A tyrosine on a beta strand is the landmark of this site, with an isoleucine and a glutamate nearby. It belongs to a carboxypeptidase regulatory-like domain-containing protein from Candidatus Kaiserbacteria, and our binder is a nanobody of 122 residues. All structures and binding effects here are computed by a model, not measured.

Target sequence: MSPIRYKPLLLPRLVKIGAISTALLLSVWYVGFQARFIIEGPRVVLSPEPAVVYKDRVVTLNGTATNITALSINGRPIATDPEGNFSEPVVLENGYTIMSIDARDRYGRAVHIERPLVFMPDDSSATGELSLSK

Starting nanobody: QVQLVESGGGSVQAGGSLRLSCAASGSIYSIVAMGWYRQAPGKQRELVAAILSSGSTNYADFVKGRFTISRDNAKNTVYLQMNSLKPEDTAVYYCKATIRLRPDDRHGYDYWGQGTQVTVSS

Predicted starting complex, target first:
Amino acid sequence: MSPIRYKPLLLPRLVKIGAISTALLLSVWYVGFQARFIIEGPRVVLSPEPAVVYKDRVVTLNGTATNITALSINGRPIATDPEGNFSEPVVLENGYTIMSIDARDRYGRAVHIERPLVFMPDDSSATGELSLSK
Amino acid sequence: QVQLVESGGGSVQAGGSLRLSCAASGSIYSIVAMGWYRQAPGKQRELVAAILSSGSTNYADFVKGRFTISRDNAKNTVYLQMNSLKPEDTAVYYCKATIRLRPDDRHGYDYWGQGTQVTVSS
Repeated sequence: MSPIRYKPLLLPRLVKIGAISTALLLSVWYVGFQARFIIEGPRVVLSPEPAVVYKDRVVTLNGTATNITALSINGRPIATDPEGNFSEPVVLENGYTIMSIDARDRYGRAVHIERPLVFMPDDSSATGELSLSK
Repeated sequence: QVQLVESGGGSVQAGGSLRLSCAASGSIYSIVAMGWYRQAPGKQRELVAAILSSGSTNYADFVKGRFTISRDNAKNTVYLQMNSLKPEDTAVYYCKATIRLRPDDRHGYDYWGQGTQVTVSS
């Protein structure tokens, strides 16, 4: 008389439980990942900090902007790379300019940064072009 | 609305001194920056000096320590003390101010004075 061997029907259940558990973990991870944008406000950091005085007409502003849907410099929209980095050339007028950086997140929260920039061209450079020194 | 009124211009001998004043009047919440520009006949307008809300001052290279910009926040007035004047300083001097009108303004508005003539004779 052969021993009765029966295999529990746990293998389809284990696959089903494993699939459901994986789906739940991915759902929790997705919700948690998305919720960080709700908890964290928009953030803009200039790096490096711009100088106050320039001898060059064109100044490049560098920094990072995270958790944003809109970013602008003096009202002009600018873009970031996928990591949130931006590098934007700004043309200065002779004299002082107040640079304004504005950013918003998808919930309408905003950050505003102002930096004064002063452009004073060299006496020998009437066109505002860089002088070659050497 | 906002008006800039310049005063203190005139004629002076070389080596003399003048003090320019620029008073901002009207409904003003805050002044972001004030400064002086000049325009000589046949030349482009150029910055002479600026004073920022931080108190930081900036001078054009041709000033060479002869001019001093200052501000009286209580009167919304900027001053330019001009010493050791030279004939090449002869120009119309303009006041520029960047002013916020309301507490919720994101940026200031630029205002210009009408200009005051400075004439330096040799």

Residues are numbered sequentially along each chain, not by an antibody scheme. In the starting model, the binder's A33, Y37, A50, K96 and T98 gather around that tyrosine, the target's Y96. Every change is made in the binder, and each variant is compared with the baseline, meaning the best design so far.

We begin with V32K in CDR1, where the valine rests against the target's I98. V32K is expected to improve binding. The lysine lies along the target's E114 and forms a salt bridge with it, while the binder's R100 gives up its own bridge to that glutamate. Lysine probably suits the position because it combines reach with a positive charge. This variant becomes the baseline.

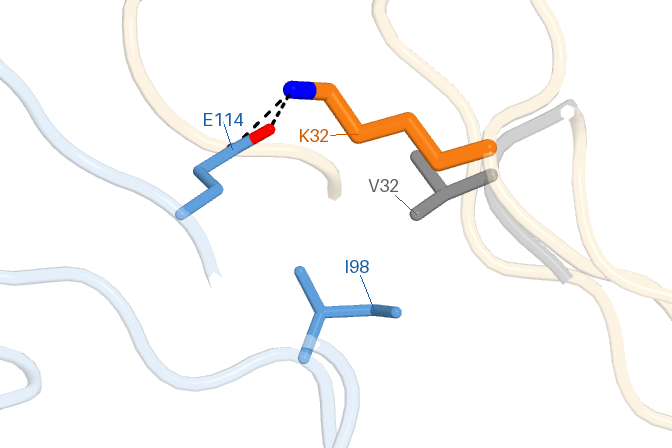
V32K beside the target's I98 and E114, with the old side chain in gray, the new one in orange and target residues in blue. Each close-up shows one of several predicted models, with close polar atoms joined by dashes; the text follows the consensus of the predictions, so the two can differ.

T98N alters a CDR3 threonine that contacts the target's own residue 98, the isoleucine. Predicted binding after this change remains comparable. Asparagine touches the same isoleucine, so one small polar side chain seems to stand in for another. The baseline keeps its threonine.

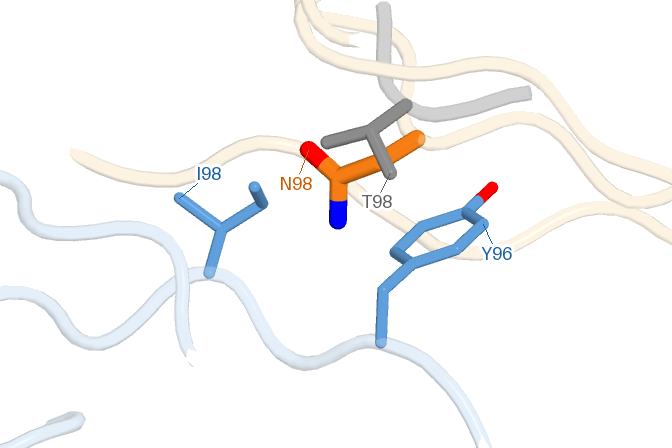
T98N with the target's Y96 and I98.

In CDR2, N58I replaces an asparagine lying against the target's V118. In the model, N58I appears to improve binding. Isoleucine keeps that contact and also reaches the target's L130. The binder settles into a shifted pose, in which its A33 meets the target's I98 and its R45 backbone hydrogen-bonds to the target's N94, though the contact from its L47 to M120 and the salt bridge from its D61 to K55 disappear. A hydrocarbon side chain is plausibly a better partner for valine than an amide is. We carry N58I forward.

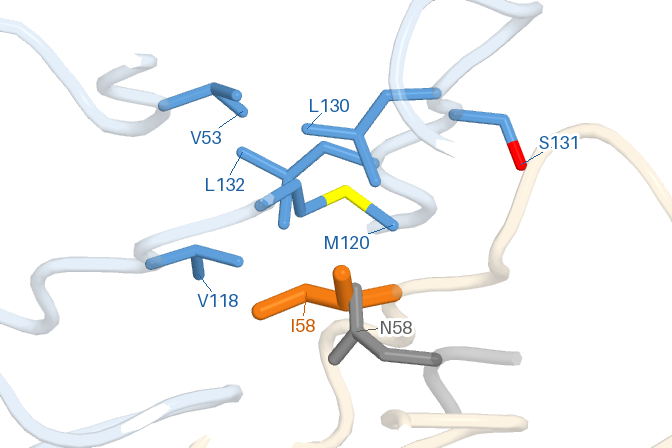
N58I with nearby target residues, including V118, M120 and L130.

The binder's G35, in CDR1, only grazes the target's Y96. Introduce G35V and what you get is a steep decline in predicted binding. The model cannot place the binder with confidence, so there are no new contacts to interpret. A branched side chain may take up room that the tyrosine needs. Glycine stays.

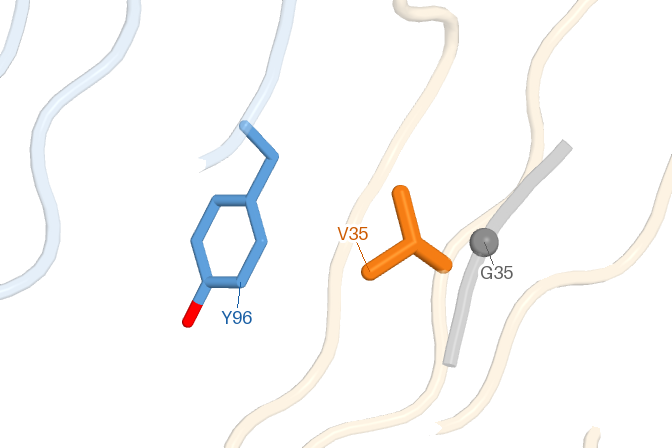
G35V near the target's Y96.

Now T98N returns, on the baseline containing I58, where the threonine still touches the target's I98. This time the change is expected to improve binding. Asparagine keeps the same partner, but the pose moves: the binder's K32 picks up the target's I98, L47 regains M120, and R100 again pairs with E114. The benefit may come from this repositioning, since the local contact does not explain it. Notice that the same change can fare differently in different backgrounds. N98 enters the baseline.

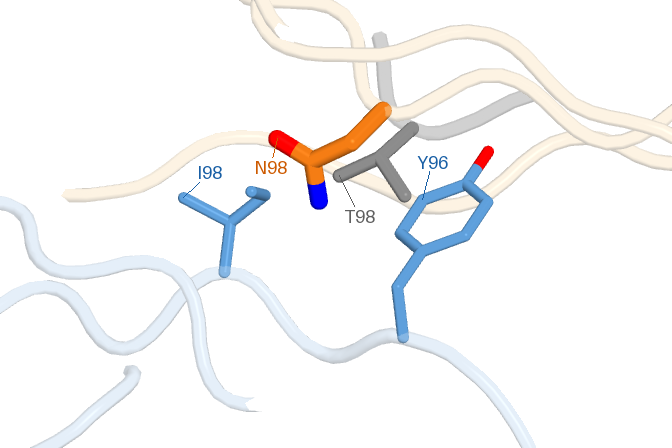
T98N in the I58 background, with the target's Y96 and I98.

G108K concerns a CDR3 glycine that lightly brushes the target's S100. Computed binding after G108K deteriorates sharply. The lysine does make contacts, lying against the target's I98 and hydrogen-bonding to that residue's backbone and to S100. Elsewhere, however, the binder's K32, R106 and H107 lose their packing against the target's E114, D102 and N74, respectively. The long side chain probably displaces its neighbors, or the loop may need glycine's flexibility. The baseline is unchanged.

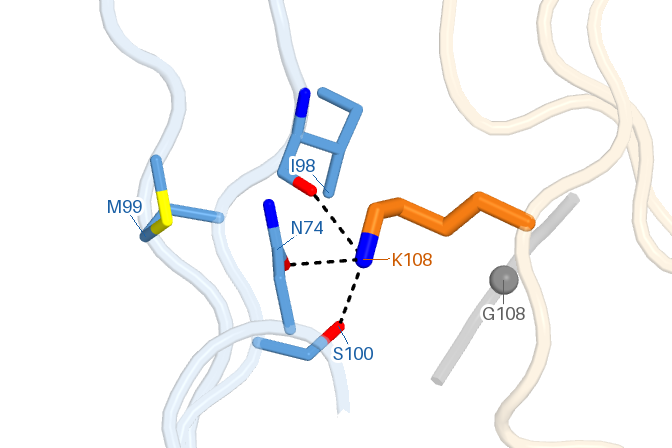
G108K with the target's N74, I98, M99 and S100.

I58V takes one carbon off the isoleucine that sits against the target's V118. By prediction, it appears to impair binding. Valine still touches V118, so the loss presumably reflects how fully the space is filled. Taken with the asparagine result, this suggests that the position needs both hydrophobicity and sufficient length. We keep I58.

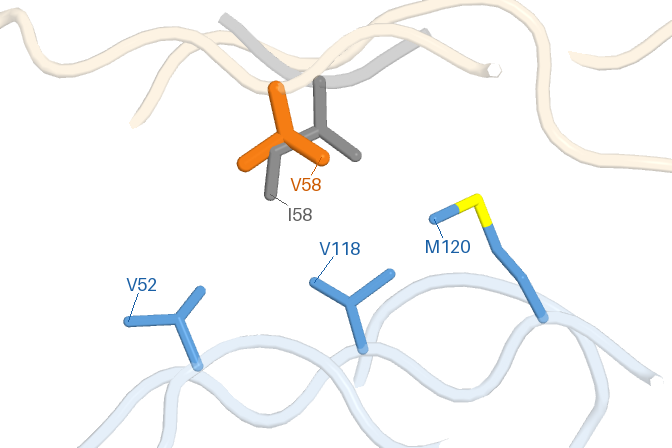
I58V with the target's V52, V118 and M120.

The next variant carries two CDR3 changes, N98I/R106P. The asparagine touches the target's I98, while the arginine forms a salt bridge with the target's D102 but also lies against the like-charged R104. Introduce the pair and what you get is an improvement in modelled binding. The new isoleucine spreads across the target's Y96, T97 and I98, and the proline rests on its H112. The binder's H107 now packs against H112 too and hydrogen-bonds to D102, and the G35 backbone bonds to Y96. In exchange, the binder's K32 and A33 leave the target's I98, and R100 loses its salt bridge. Broader nonpolar contact and a stiffer loop could both help, but this variant cannot separate them. Both changes join the baseline.

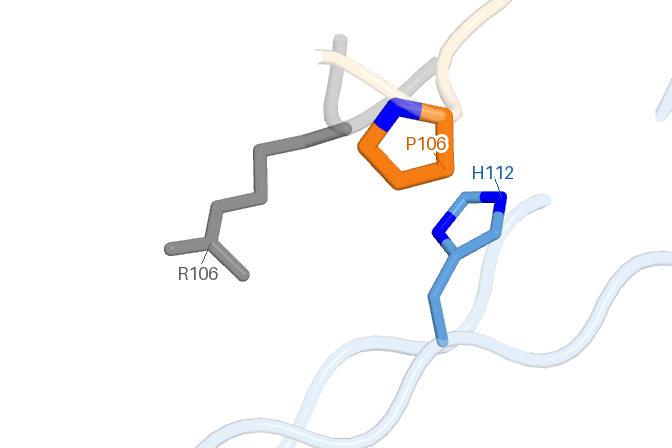
R106P beside the target's H112, with the old binder laid onto the new pose.

A33W puts a tryptophan in CDR1, where alanine sits against the target's Y96. It is expected to weaken binding severely. No reliable pose emerges, most likely because the large indole ring cannot fit where a methyl group already meets the tyrosine. Alanine stays.

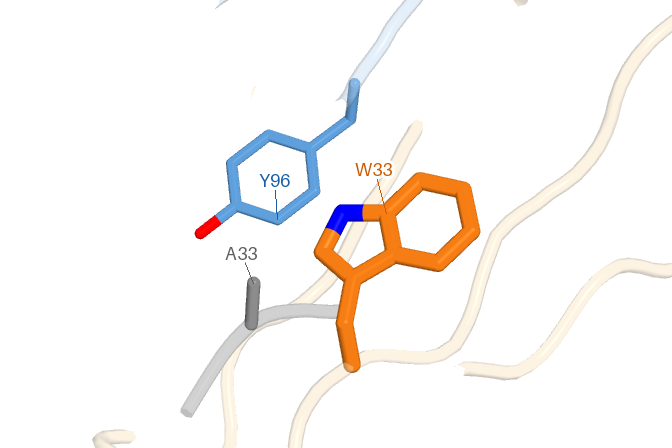
A33W near the target's Y96.

G35I revisits the glycine, whose backbone now hydrogen-bonds to the target's Y96. Predicted binding after G35I deteriorates greatly. As with valine, the model finds no trustworthy placement. Both side chains branch close to the backbone, which supports the idea that there is little room here. The baseline retains G35.

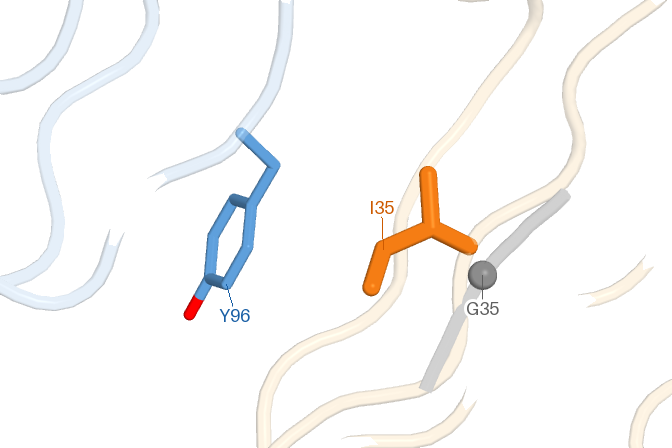
G35I near the target's Y96.

With K32H, we replace the lysine that packs against the target's E114 and pairs with its charge. In the model, K32H appears to impair binding heavily. Histidine touches the target's I98 and hydrogen-bonds to E114, but the salt bridge is gone, as is the bond from the binder's H107 to the target's D102. Histidine is shorter and mostly uncharged at neutral pH, so, like the original valine, it probably cannot supply what this glutamate favors. K32 remains.

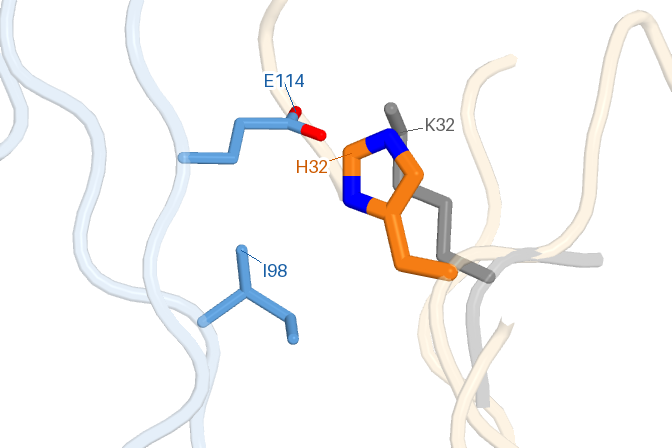
K32H with the target's I98 and E114.

The binder's I98 covers the target's Y96, T97 and I98. Introduce I98D and what you get is a decline in computed binding. Aspartate touches only the target's isoleucine, and the binder's G35 loses its hydrogen bond to Y96. The neutral polar residues threonine and asparagine were accommodated here earlier, but a carboxylate is costlier to strip of water and probably suits this largely nonpolar patch poorly. The baseline keeps isoleucine.

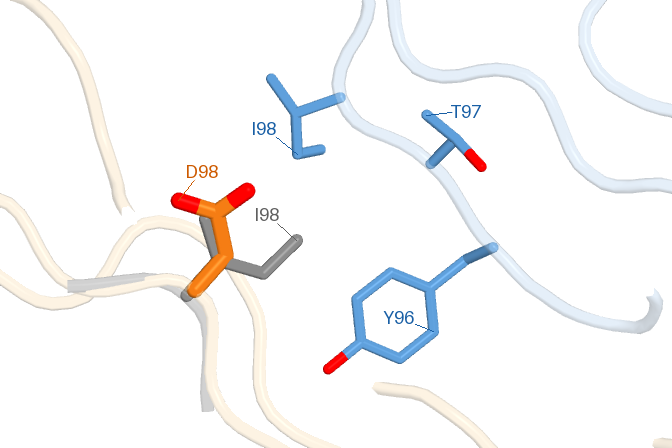
I98D with the target's Y96, T97 and I98.

M34Y/Y59K combines changes in CDR1 and CDR2, where the methionine hardly meets the target's Y96 and the tyrosine only skims its M120. The pair is expected to weaken binding. The binder's Y34 remains marginal to Y96, its K59 is only faintly in touch with the target's E129, L130 and S131, and the pose shifts so that K32 meets the target's I98. These contacts do not explain the loss, and we cannot assign it to either change. Neither is kept.

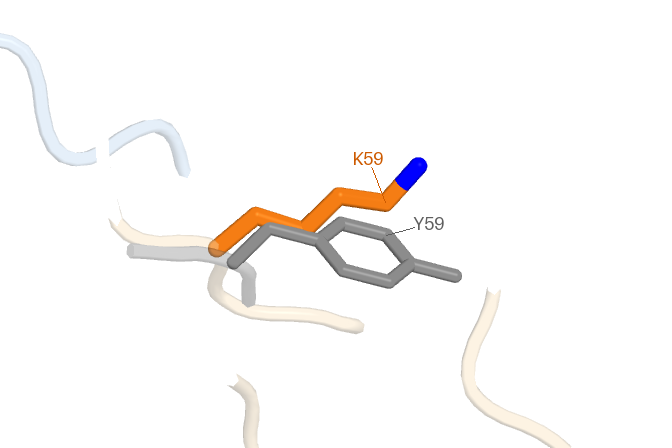
Y59K, with no target residue close enough to be drawn.

P106R restores the original arginine in place of the proline resting on the target's H112. Modelled binding after this reversal deteriorates. The arginine makes a backbone hydrogen bond to H112, but the binder's H107 loses its hold on both H112 and D102. Because position 106 changes alone here, we can now credit proline with a contribution in this background, perhaps through shaping the loop so that H107 meets the target. P106 stays.

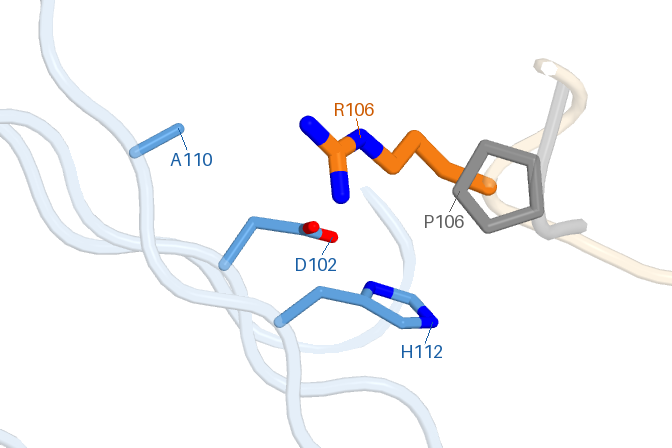
P106R with the target's D102, A110 and H112, the old binder laid onto the new pose.

A97M lengthens a CDR3 alanine that scarcely contacts the target's Y96. The change appears to have no real effect on predicted binding. Methionine is just as peripheral, presumably because this side chain points away from the target. The baseline stands.

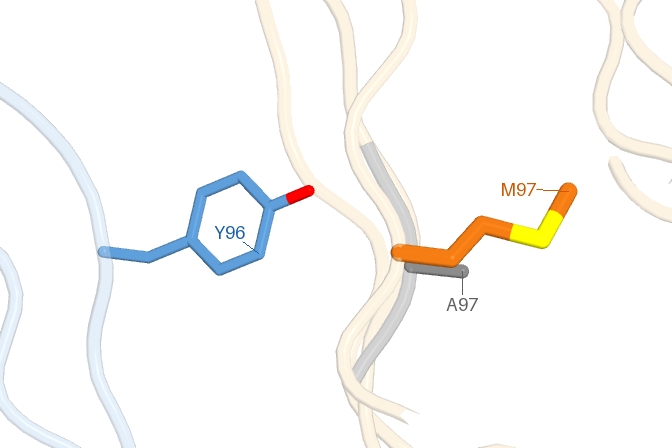
A97M near the target's Y96.

The best design overall is therefore the one reached with N98I/R106P, which differs from the start by V32K/N58I/T98I/R106P. It is predicted to bind far better than the starting nanobody, and its interface is modelled with confidence.

Final nanobody: QVQLVESGGGSVQAGGSLRLSCAASGSIYSIKAMGWYRQAPGKQRELVAAILSSGSTIYADFVKGRFTISRDNAKNTVYLQMNSLKPEDTAVYYCKAIIRLRPDDPHGYDYWGQGTQVTVSS

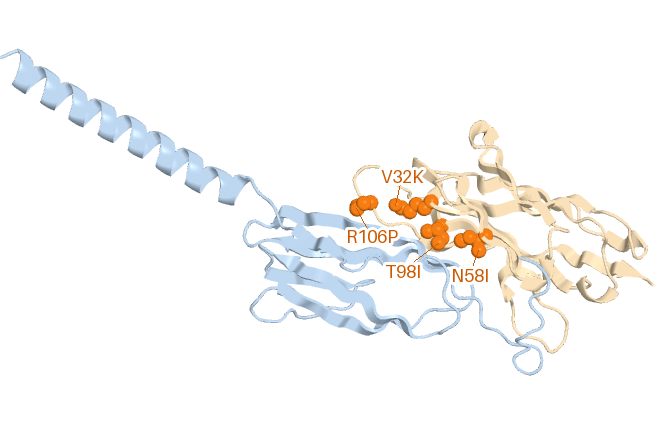
The whole final complex, with the target in pale blue, the binder in pale orange and the side chains that differ from the start as orange spheres.

What does this target want from a binder? The predictions favor a close fit around its Y96, supplied by the binder's A33, G35, Y37, L47, A50 and K96, with positions 33 and 35 kept small. They favor isoleucine at binder position 98, over the target's strand from Y96 to I98, and isoleucine at 58, against the target's V118. For the target's E114, they prefer the long, positive side chain of lysine at 32. In CDR3, they favor glycine at 108 and proline at 106, with the neighboring H107 engaging the target's D102 and H112. The binder's R45, L52 and D61 complete the modelled interface at the target's N94, P116 and K55, though they were never varied.

By the same predictions, avoid bulk at 33 or 35, lysine at 108, histidine at 32, a negative charge at 98, and a shorter or polar side chain at 58. Judge each change by what happens across the whole interface, because a side chain can gain contacts of its own while its neighbors lose theirs.